Biochemist: What is the target, and where does the binder sit?

Structural biologist: It is TusB from Endozoicomonadaceae bacterium Pac_P3-11-1. An antibody Fv is modelled against a surface made of short strands, the loops beside them and parts of nearby helices. All structures and binding effects here, however plausible, are computed rather than measured.

Biochemist: The target sequence is: MNTLHIVNKPGSPLALCQRAILPDDGILFIEDGVYCIKENLDDMKNLTQEQSIYCLKTDCQARGIVTIHPHISVIDYDIFVTLSCQYDQVISWF

The starting Fv is: VH: QVQLQESGPGLVAPSQSLSITCTVSGFSLIVYSMNWVRQPPGKGLEWLGMIQVDGSTVYNSALKSRLSISKDNSKSQVFLKMNSLHTDDTARYYCARPASFYILYWGQGTTVTVSS VL: DIVLTQSPASLSASVGETVTITCRASGNVDDALAWYQQKQGKSPQLLVYYVDDLKDGVPSRFSGSGSGTQYSLKINSLQPDDFGSYYCQHSYWGTTFGGGTKLEIK

Here is the predicted structure of the unmutated complex.
């Protein structure tokens, strides 16, 4: 069973997600959560080596985040819907 | 069980093109990005590029003009194409699945020799 | 692009010795640095990620350290199974491997 974790802001939502996230899970940053991915990999070092990392394109563009680490998948809403179908469950950390 | 298997031509003449297929199982290409890495005989590892879940690609800047990575999600296949081959392109070619920022699963690799 | 320079390029050591392999980056990699082991004829395997975090199943005699542009992999009490090549890799704004270190057991 694998989970898509959705994080919408830095701080506690990310910290709580990191305690629950498992190796085959994915993490998707939306809204203010996209600030978690801005250039600073140290904020993400507690993620396991087996997760996929995504961010929503429109939320990045709206916040002026145009330089995104290549290992993070920048996705649109169509791919978000597809991912939600591929994961067994979705958990939001708001 | 995560498995990756490369299949390539073995021997290719210089100036021709190389095509390698990576067939994966145990995970979905809809969820995971994929990398290509090569290793010339007796030499180190060289990252070639990656294809992200949305099909967008990032390439090694030194090789970008000659590389093309694509995939077919329904067939669970990732493709590497390299044009204008030189003898220096002789190497073992790996497909690999990253995890987070590191490469966790590697295929066994396939050897391609560029020789006339 | 950031270049990773490994040293030494090759190293011979006896079983039971402790060795250190270094990796110098031409710019700050923000601790996005990993180490891989490749035994002859095999695919590479992840040993260490984020400088000092051991992959599950890796013996504790392996350890990583460093920050900024200077990183090291230390192998305590070498075993015959540790023979092979070692590569550092950064994932800061791209992916680059170091040139490798070949470890031969005397």
């Amino acid at each position: 069973m694998n989970t898509l974790h959705i994080v919408n802001k830095p701080g506690s939502p990310l910290a709580l997600c990191q305690r629950a996230i498992l190796p085959d899970d994915g993490i998707l940053f939306i809204e203010d959560g996209v600030y978690c991915i801005k250039e600073n990999l140290d904020d993400m070092k507690n993620l396991t080596q087996e997760q996929s990392i995504y961010c929503l394109k429109t939320d990045c563009q709206a916040r002026g985040i145009v330089t995104i680490h290549p290992h993070i998948s920048v996705i649109d809403y169509d791919i978000f819907v597809t991912l939600s179908c591929q994961y067994d469950q979705v958990i939001s950390w708001f | 069980q995560v498995q990756l298997q490369e299949s390539g031509p073995g021997l290719v003449a210089p100036s021709q093109s190389l095509s390698i297929t990576c067939t994966v199982s145990g995970f979905s290409l809809i969820v995971y990005s994929m990398n290509w890495v090569r290793q010339p005989p007796g030499k180190g590892l060289e990252w070639l590029g990656m294809i992200q879940v949305d099909g967008s690609t990032v390439y090694n800047s030194a090789l970008k003009s000659r590389l093309s990575i694509s995939k077919d999600n329904s067939k669970s296949q990732v493709f590497l194409k390299m044009n204008s081959l030189h003898t220096d392109d002789t190497a073992r070619y790996y497909c690999a699945r990253p995890a987070s920022f590191y490469i966790l699963y590697w295929g066994q690799g396939t050897t391609v020799t560029v020789s006339s | 692009d950031i270049v990773l320079t490994q040293s030494p390029a090759s190293l011979s050591a006896s079983v039971g010795e402790t060795v250190t392999i270094t990796c110098r980056a031409s710019g700050n990699v923000d601790d996005a640095l990993a180490w891989y082991q490749q035994k002859q004829g095999k695919s590479p395997q992840l040993l260490v990620y984020y400088v000092d975090d051991l992959k599950d199943g890796v013996p504790s005699r392996f350890s990583g350290s460093g920050s900024g542009t200077q990183y090291s992999l230390k192998i305590n009490s070498l075993q015959p199974d540790d023979f092979g090549s070692y590569y550092c890799q950064h994932s800061y704004w791209g992916t680059t491997f170091g040139g490798g270190t070949k470890l031969e057991i005397k």

I'll number each chain sequentially and mark antibody residues HC for heavy chain or LC for light chain. What does the swap LC W93G do?

Structural biologist: It is predicted to be tolerated, with essentially no change in rank, so the starting design remains the parent, our best so far. In CDR-L3, LC Trp93 lies against target Glu39 and Thr67 through Pro70, and its backbone hydrogen-bonds to His69. Glycine only grazes Pro70. Contacts shift elsewhere too, but the large ring seems to contribute less than its footprint suggests.

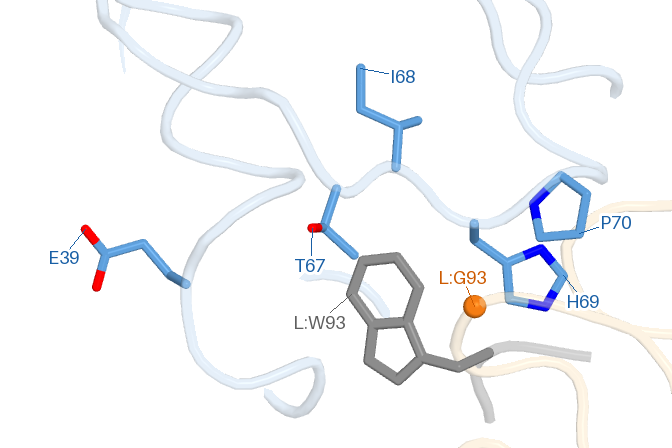
LC W93G near target Glu39 and Thr67 through Pro70, with the old side chain gray, the new one orange and target residues blue. Each close-up shows one of several predicted models, with close polar atoms joined by dashes; the description keeps to bonds found in a majority of the models.

Biochemist: What about HC Q52R with LC A32L?

Structural biologist: Predicted affinity increases, and this design becomes the parent. In CDR-H2, arginine keeps the hydrogen bond that glutamine makes to the target's Pro70 backbone. In CDR-L1, leucine packs against target Leu41, which alanine hardly reaches, although LC Asp30 loses its bond to that residue's backbone. Added hydrophobic contact could explain the gain, but neither swap is isolated.

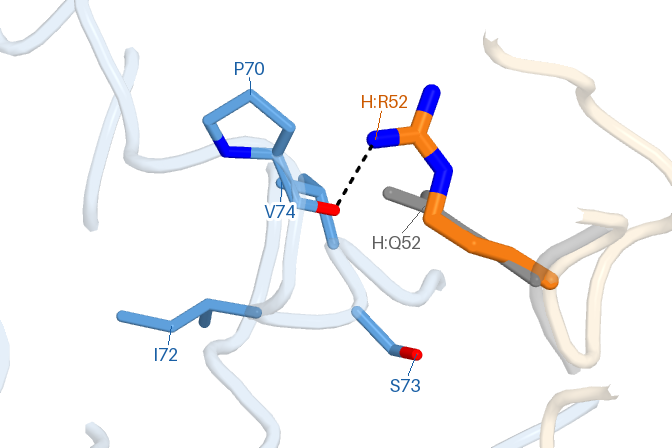
HC Q52R beside target Pro70, Ile72, Ser73 and Val74.

Biochemist: And HC R52L with LC T95Q?

Structural biologist: That design ranks worse, so the parent stays. Leucine has no side-chain donor, and the hydrogen bond to the target's Pro70 backbone disappears. LC Gln95 keeps threonine's bond to target His71 and adds packing. The lost bond is the likelier cause.

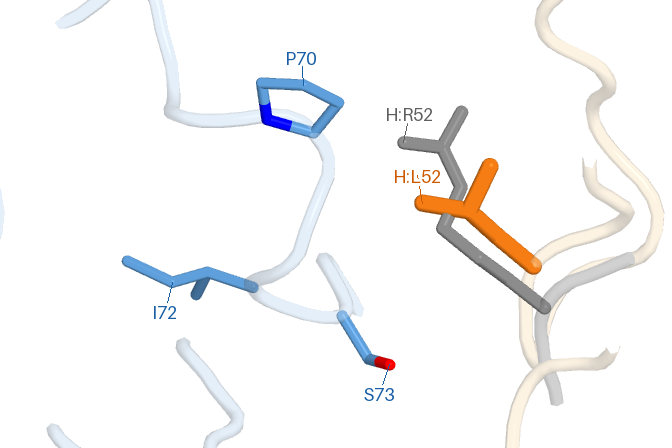
HC R52L beside target Pro70, Ile72 and Ser73.

Biochemist: Suppose we combine HC Y32S, R97N, A99N and S100T.

Structural biologist: The set is predicted to be damaging and is dropped. In the parent, HC Tyr32 hydrogen-bonds to the backbone of target Asp24, and HC Arg97 forms a salt bridge with its side chain. The shorter replacements make no lasting target contact. In CDR-H3, HC Asn99 gains a bond to the target's Gln49 backbone, while HC Thr100 shifts from Thr48 toward Ile53 and His71. Releasing Asp24 may outweigh those new contacts.

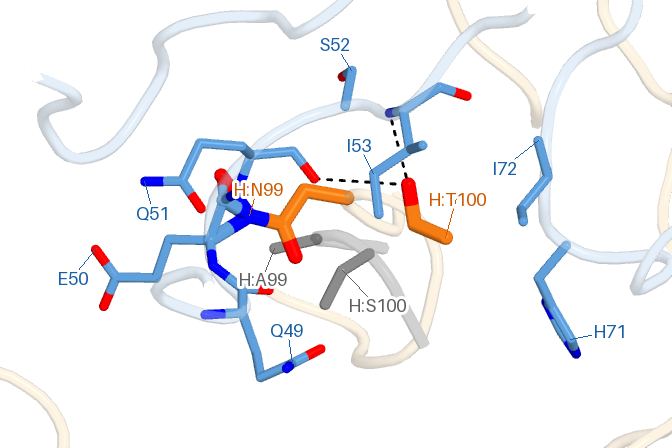
HC S100T and A99N near target Gln49 through Ile53, His71 and Ile72.

Biochemist: How does HC V53L with HC Y105H fare?

Structural biologist: It ranks lower, and we keep the parent. In CDR-H2, leucine presses against target Tyr54 and Ser73, which valine only brushes. At HC 105, either ring is at the fringe of target Asp24. Nothing obvious is lost, so the contacts don't explain the decline.

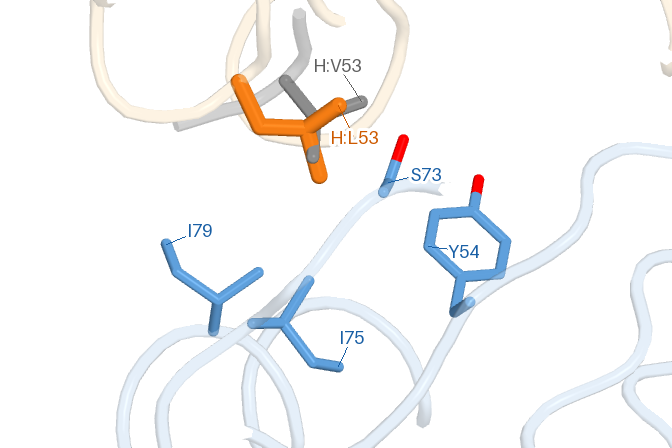
HC V53L near target Tyr54, Ser73, Ile75 and Ile79.

Biochemist: What happens with HC S28P?

Structural biologist: Predicted affinity is about unchanged, and the swap isn't kept. Proline in CDR-H1 rests against target Gln86, where serine makes only glancing contact. The ring fits, but this small patch apparently adds little.

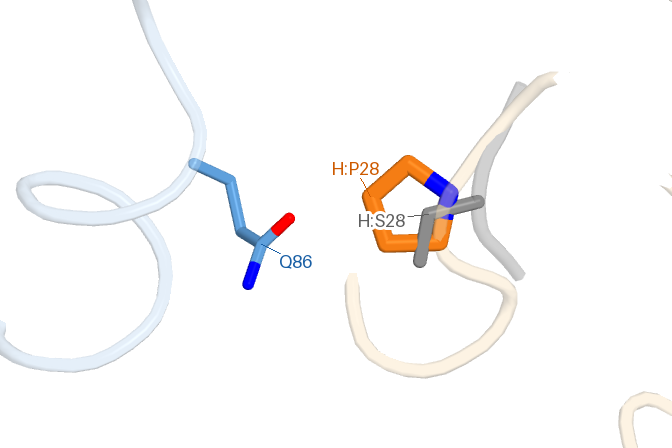
HC S28P beside target Gln86.

Biochemist: And HC Y32F together with LC Y50N?

Structural biologist: The pair is predicted to be tolerated, without displacing the parent. Phenylalanine lacks the hydroxyl and loses the bond to the target's Asp24 backbone. In CDR-L2, asparagine gives up tyrosine's packing on target Lys45 and Thr48 and its bond to Thr48. Neither tyrosine seems essential in this parent.

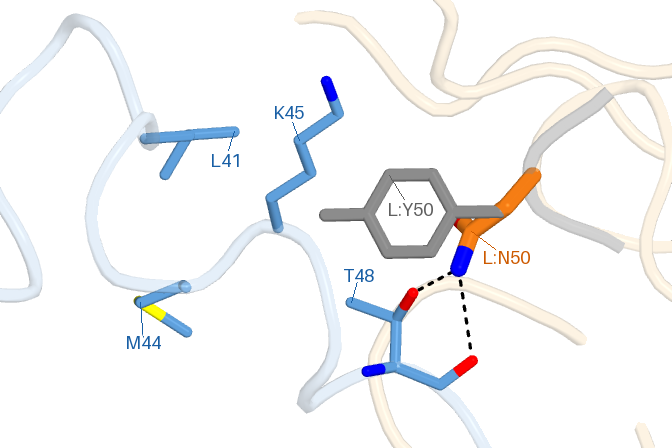
LC Y50N near target Leu41, Met44, Lys45 and Thr48.

Biochemist: What if LC W93G is paired with LC K55R?

Structural biologist: The design ranks level with the parent, which stays. Glycine again gives up the packing along target Thr67 through Pro70, along with the backbone bond to His69. At LC 55, arginine and lysine both lie at the edge of contact with target Glu50. The tryptophan again looks dispensable.

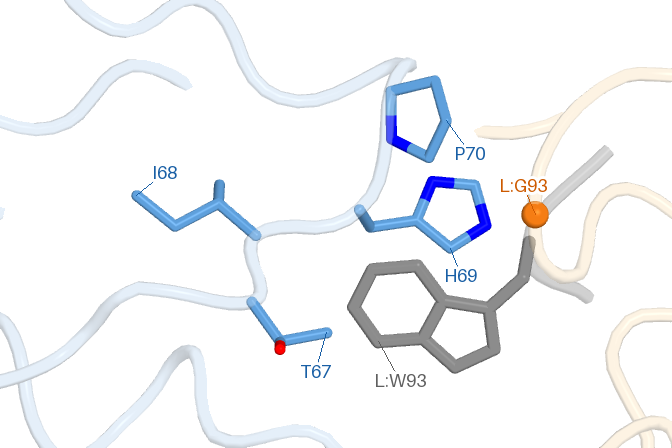
LC W93G beside target Thr67, Ile68, His69 and Pro70.

Biochemist: What does HC P98Q do by itself?

Structural biologist: It is predicted to be advantageous and is carried forward. Proline at this CDR-H3 position has no persistent target contact, and glutamine only just reaches target His71. So faint a contact hardly explains the gain. Removing proline's backbone constraint may let the loop settle better.

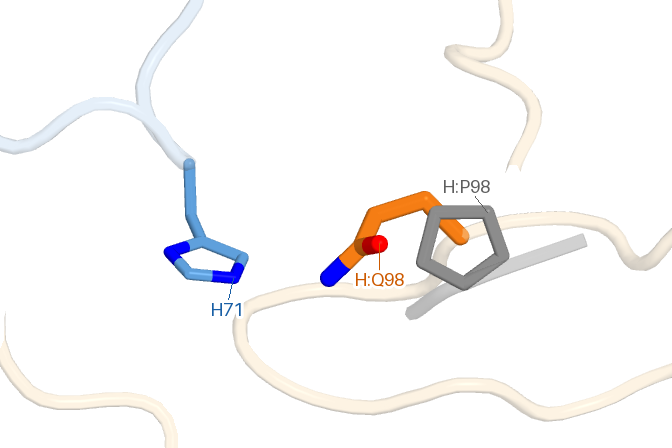
HC P98Q beside target His71.

Biochemist: Now take HC S100N with LC D31S, Y50K and Y92F.

Structural biologist: Predicted affinity decreases, so none is kept. HC Asn100 retains serine's backbone pairing with target Gln51 and adds a bond to the Thr48 backbone. LC Lys50 bonds to the backbone of target Lys45, but loses tyrosine's packing on Thr48 and brings like charges together, a possible cost. LC 31 stays clear of the target and LC 92 just skims His69, before and after. No single swap can be blamed.

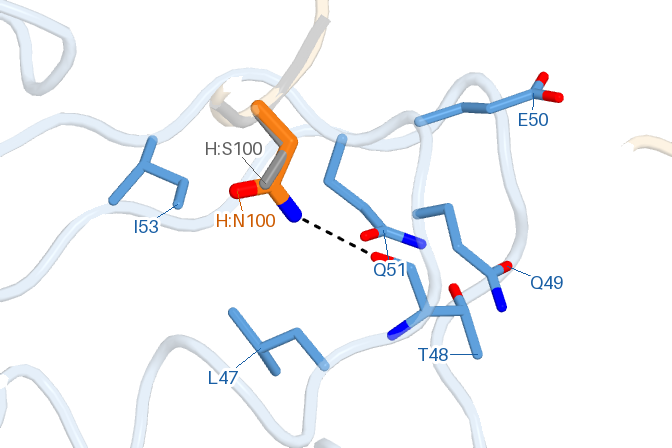
HC S100N near target Leu47 through Gln51 and Ile53.

Biochemist: How about HC S28P and V31Q with LC W93G and T95F?

Structural biologist: This is expected to be a stronger binder, and it becomes the parent. In CDR-H1, glutamine keeps valine's backbone bond to target Tyr54 and its packing on Leu83 and Tyr87. Its amide adds hydrogen bonds to Asn2 and the Gln86 backbone, and its own backbone bonds to Ser52. HC Pro28 leans on target Gln86.

In CDR-L3, LC Phe95 trades threonine's hydrogen bond for packing on target His71. LC Gly93 gives up tryptophan's contacts and bonds to His71 through its backbone, and HC Gln98 now bonds to that histidine too. Since HC S28P and LC W93G are each neutral on earlier parents, the other two swaps are likelier contributors, though all four may cooperate.

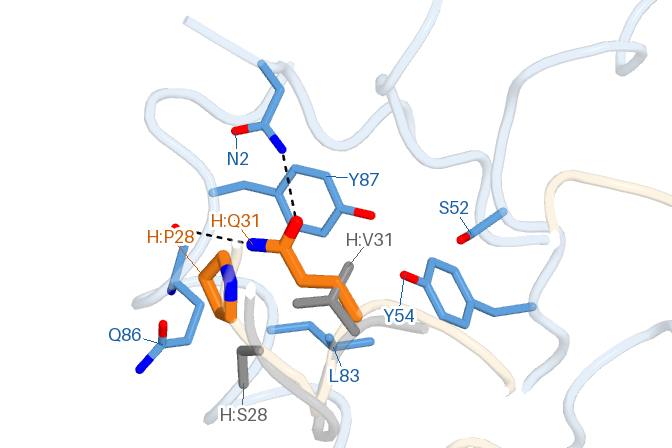
HC V31Q and S28P near target Asn2, Ser52, Tyr54, Leu83, Gln86 and Tyr87.

Biochemist: What comes of HC V53H with HC D54L?

Structural biologist: The design ranks far worse and is discarded. Histidine keeps valine's packing on target Tyr54 and Ser73, reaches Ile75 and hydrogen-bonds to Ser73. Leucine meets target Ile79, which aspartate scarcely touches. Despite the added contacts, the ring may crowd CDR-H2, or losing the aspartate may unsettle the loop.

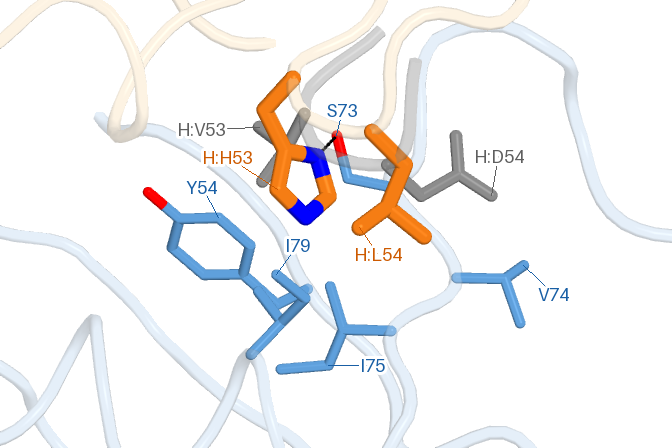
HC V53H and D54L near target Tyr54, Ser73, Val74, Ile75 and Ile79.

Biochemist: And LC S91T with LC G94E?

Structural biologist: Together they are predicted to be damaging, so the parent stands. Threonine preserves serine's backbone bond to target His69, but glutamate loses glycine's backbone bond to His71. Glycine can adopt conformations that other residues resist, which may matter in this stretch of CDR-L3. Light-chain contacts around target Lys45 and Gln49 also change.

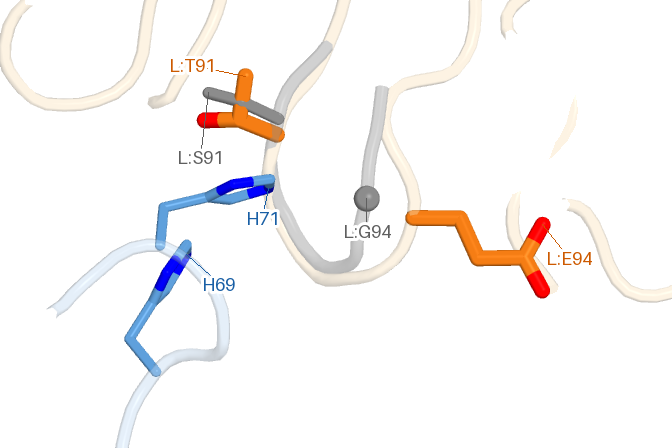
LC S91T and G94E near target His69 and His71.

Biochemist: What about LC S91M alone?

Structural biologist: We expect a weaker binder and leave it behind. The backbone bond moves from target His69 to His71, and methionine packs on His71. Meanwhile, HC Gln98 loses its bond to that histidine, and LC Leu32 comes off His69. The longer side chain probably disturbs an already well-filled space.

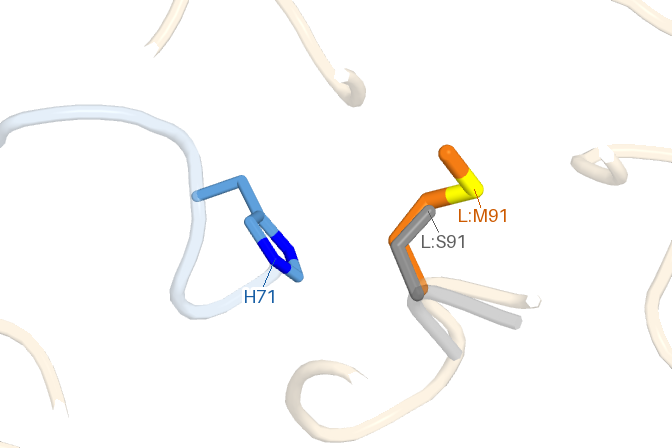
LC S91M beside target His71.

Biochemist: How does HC V53L do on its own?

Structural biologist: It ranks lower, so valine stays. Leucine keeps the contacts with target Tyr54 and Ser73 and adds Leu83, while HC Ser100 loses its packing on Gln49. Here the decline belongs to this one swap, which suggests that valine's compact, beta-branched shape fits better than a longer chain.

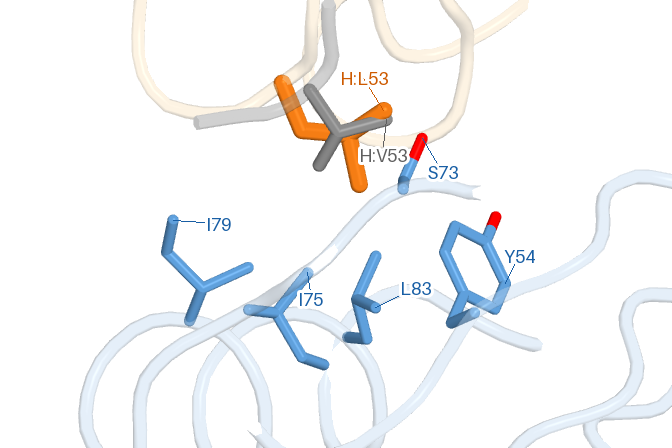
HC V53L near target Tyr54, Ser73, Ile75, Ile79 and Leu83.

Biochemist: And HC V53Y with LC Y92F?

Structural biologist: Predicted affinity decreases sharply, and neither is kept. HC Tyr53 extends valine's packing to target Ile75 and Ile79 and bonds to the Val74 backbone. LC Phe92 loses the backbone bond that tyrosine makes to target His69. Either could contribute, but every larger residue tried at HC 53 appears in a lower-ranking design, which points to limited room.

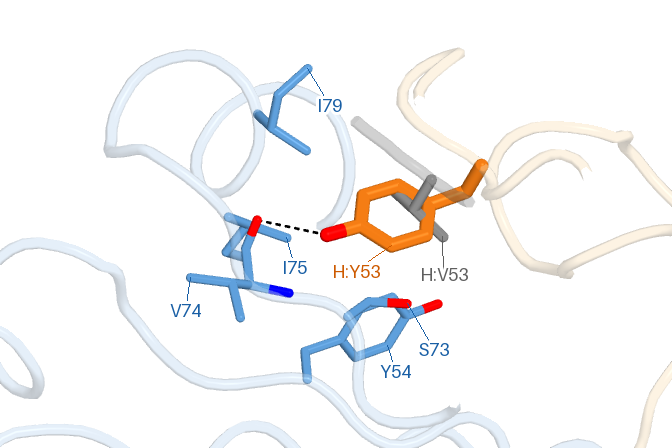
HC V53Y near target Tyr54, Ser73, Val74, Ile75 and Ile79.

Biochemist: What about HC S33I with HC A99L?

Structural biologist: The design ranks higher and is carried forward. In CDR-H1, serine hardly meets target Ser73, whereas isoleucine packs on His71. In CDR-H3, leucine extends alanine's contact with target Glu50 to Gln51. HC Phe101 gains target Met44 and HC Tyr32 bonds to Asp24, though HC Ser100 loses contacts with Thr48 and Gln49. Better nonpolar coverage is a plausible reason, with the credit unresolved between the swaps.

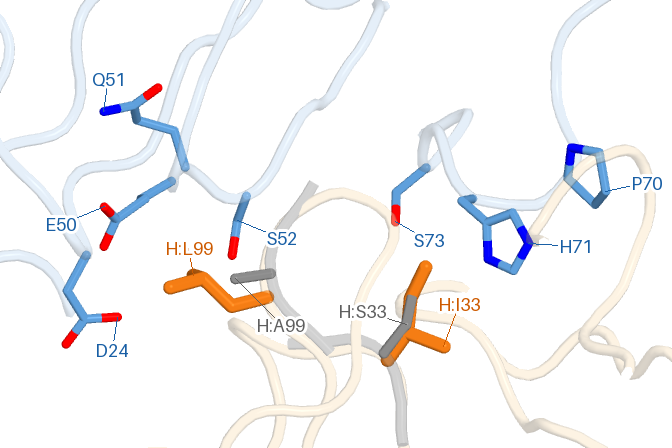
HC A99L and S33I near target Asp24, Glu50, Gln51, Ser52, Pro70, His71 and Ser73.

Biochemist: Which design is best overall?

Structural biologist: That one, which ranks far better than the start and has a confidently predicted interface. It carries HC S28P, V31Q, S33I, Q52R, P98Q and A99L, plus LC A32L, W93G and T95F.

Its sequence is: VH: QVQLQESGPGLVAPSQSLSITCTVSGFPLIQYIMNWVRQPPGKGLEWLGMIRVDGSTVYNSALKSRLSISKDNSKSQVFLKMNSLHTDDTARYYCARQLSFYILYWGQGTTVTVSS VL: DIVLTQSPASLSASVGETVTITCRASGNVDDLLAWYQQKQGKSPQLLVYYVDDLKDGVPSRFSGSGSGTQYSLKINSLQPDDFGSYYCQHSYGGFTFGGGTKLEIK

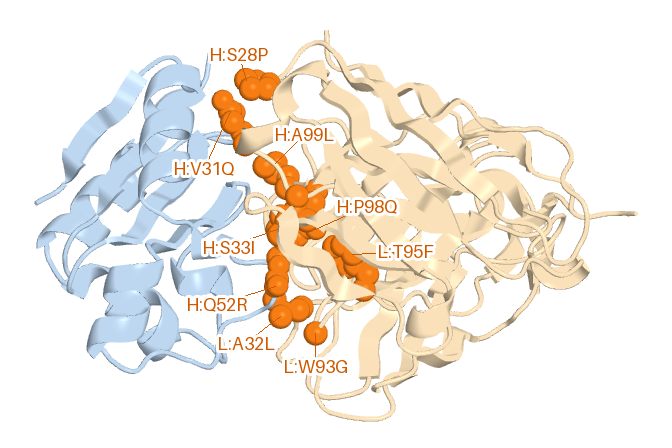
The whole final complex, with the target pale blue, the binder pale orange and side chains that differ from the start as orange spheres.

Biochemist: So what does this target want from a binder?

Structural biologist: The predictions favor enclosing target His71, with hydrophobic side chains from HC Ile33, Met50 and Phe101 and LC Phe95, a hydrogen bond from HC Gln98, and backbone bonds from small residues at LC 91, 93 and 94. Around that center, they favor a donor at HC 52 for the target's Pro70 backbone, HC Arg97 opposite Asp24, and HC Gln31 reaching Asn2 and Gln86. HC Leu99 covers target Glu50 and Gln51 beside the backbone pairing of HC Ser100, while LC Asp52 and Asp53 complement target Lys45 and LC Lys55 complements Glu50.

They disfavor enlarging HC Val53 or LC Ser91 and, less certainly because those swaps come in groups, replacing LC Gly94 or removing the arginines at HC 52 and 97. More contact alone is a poor guide, since several designs gain it and still rank worse.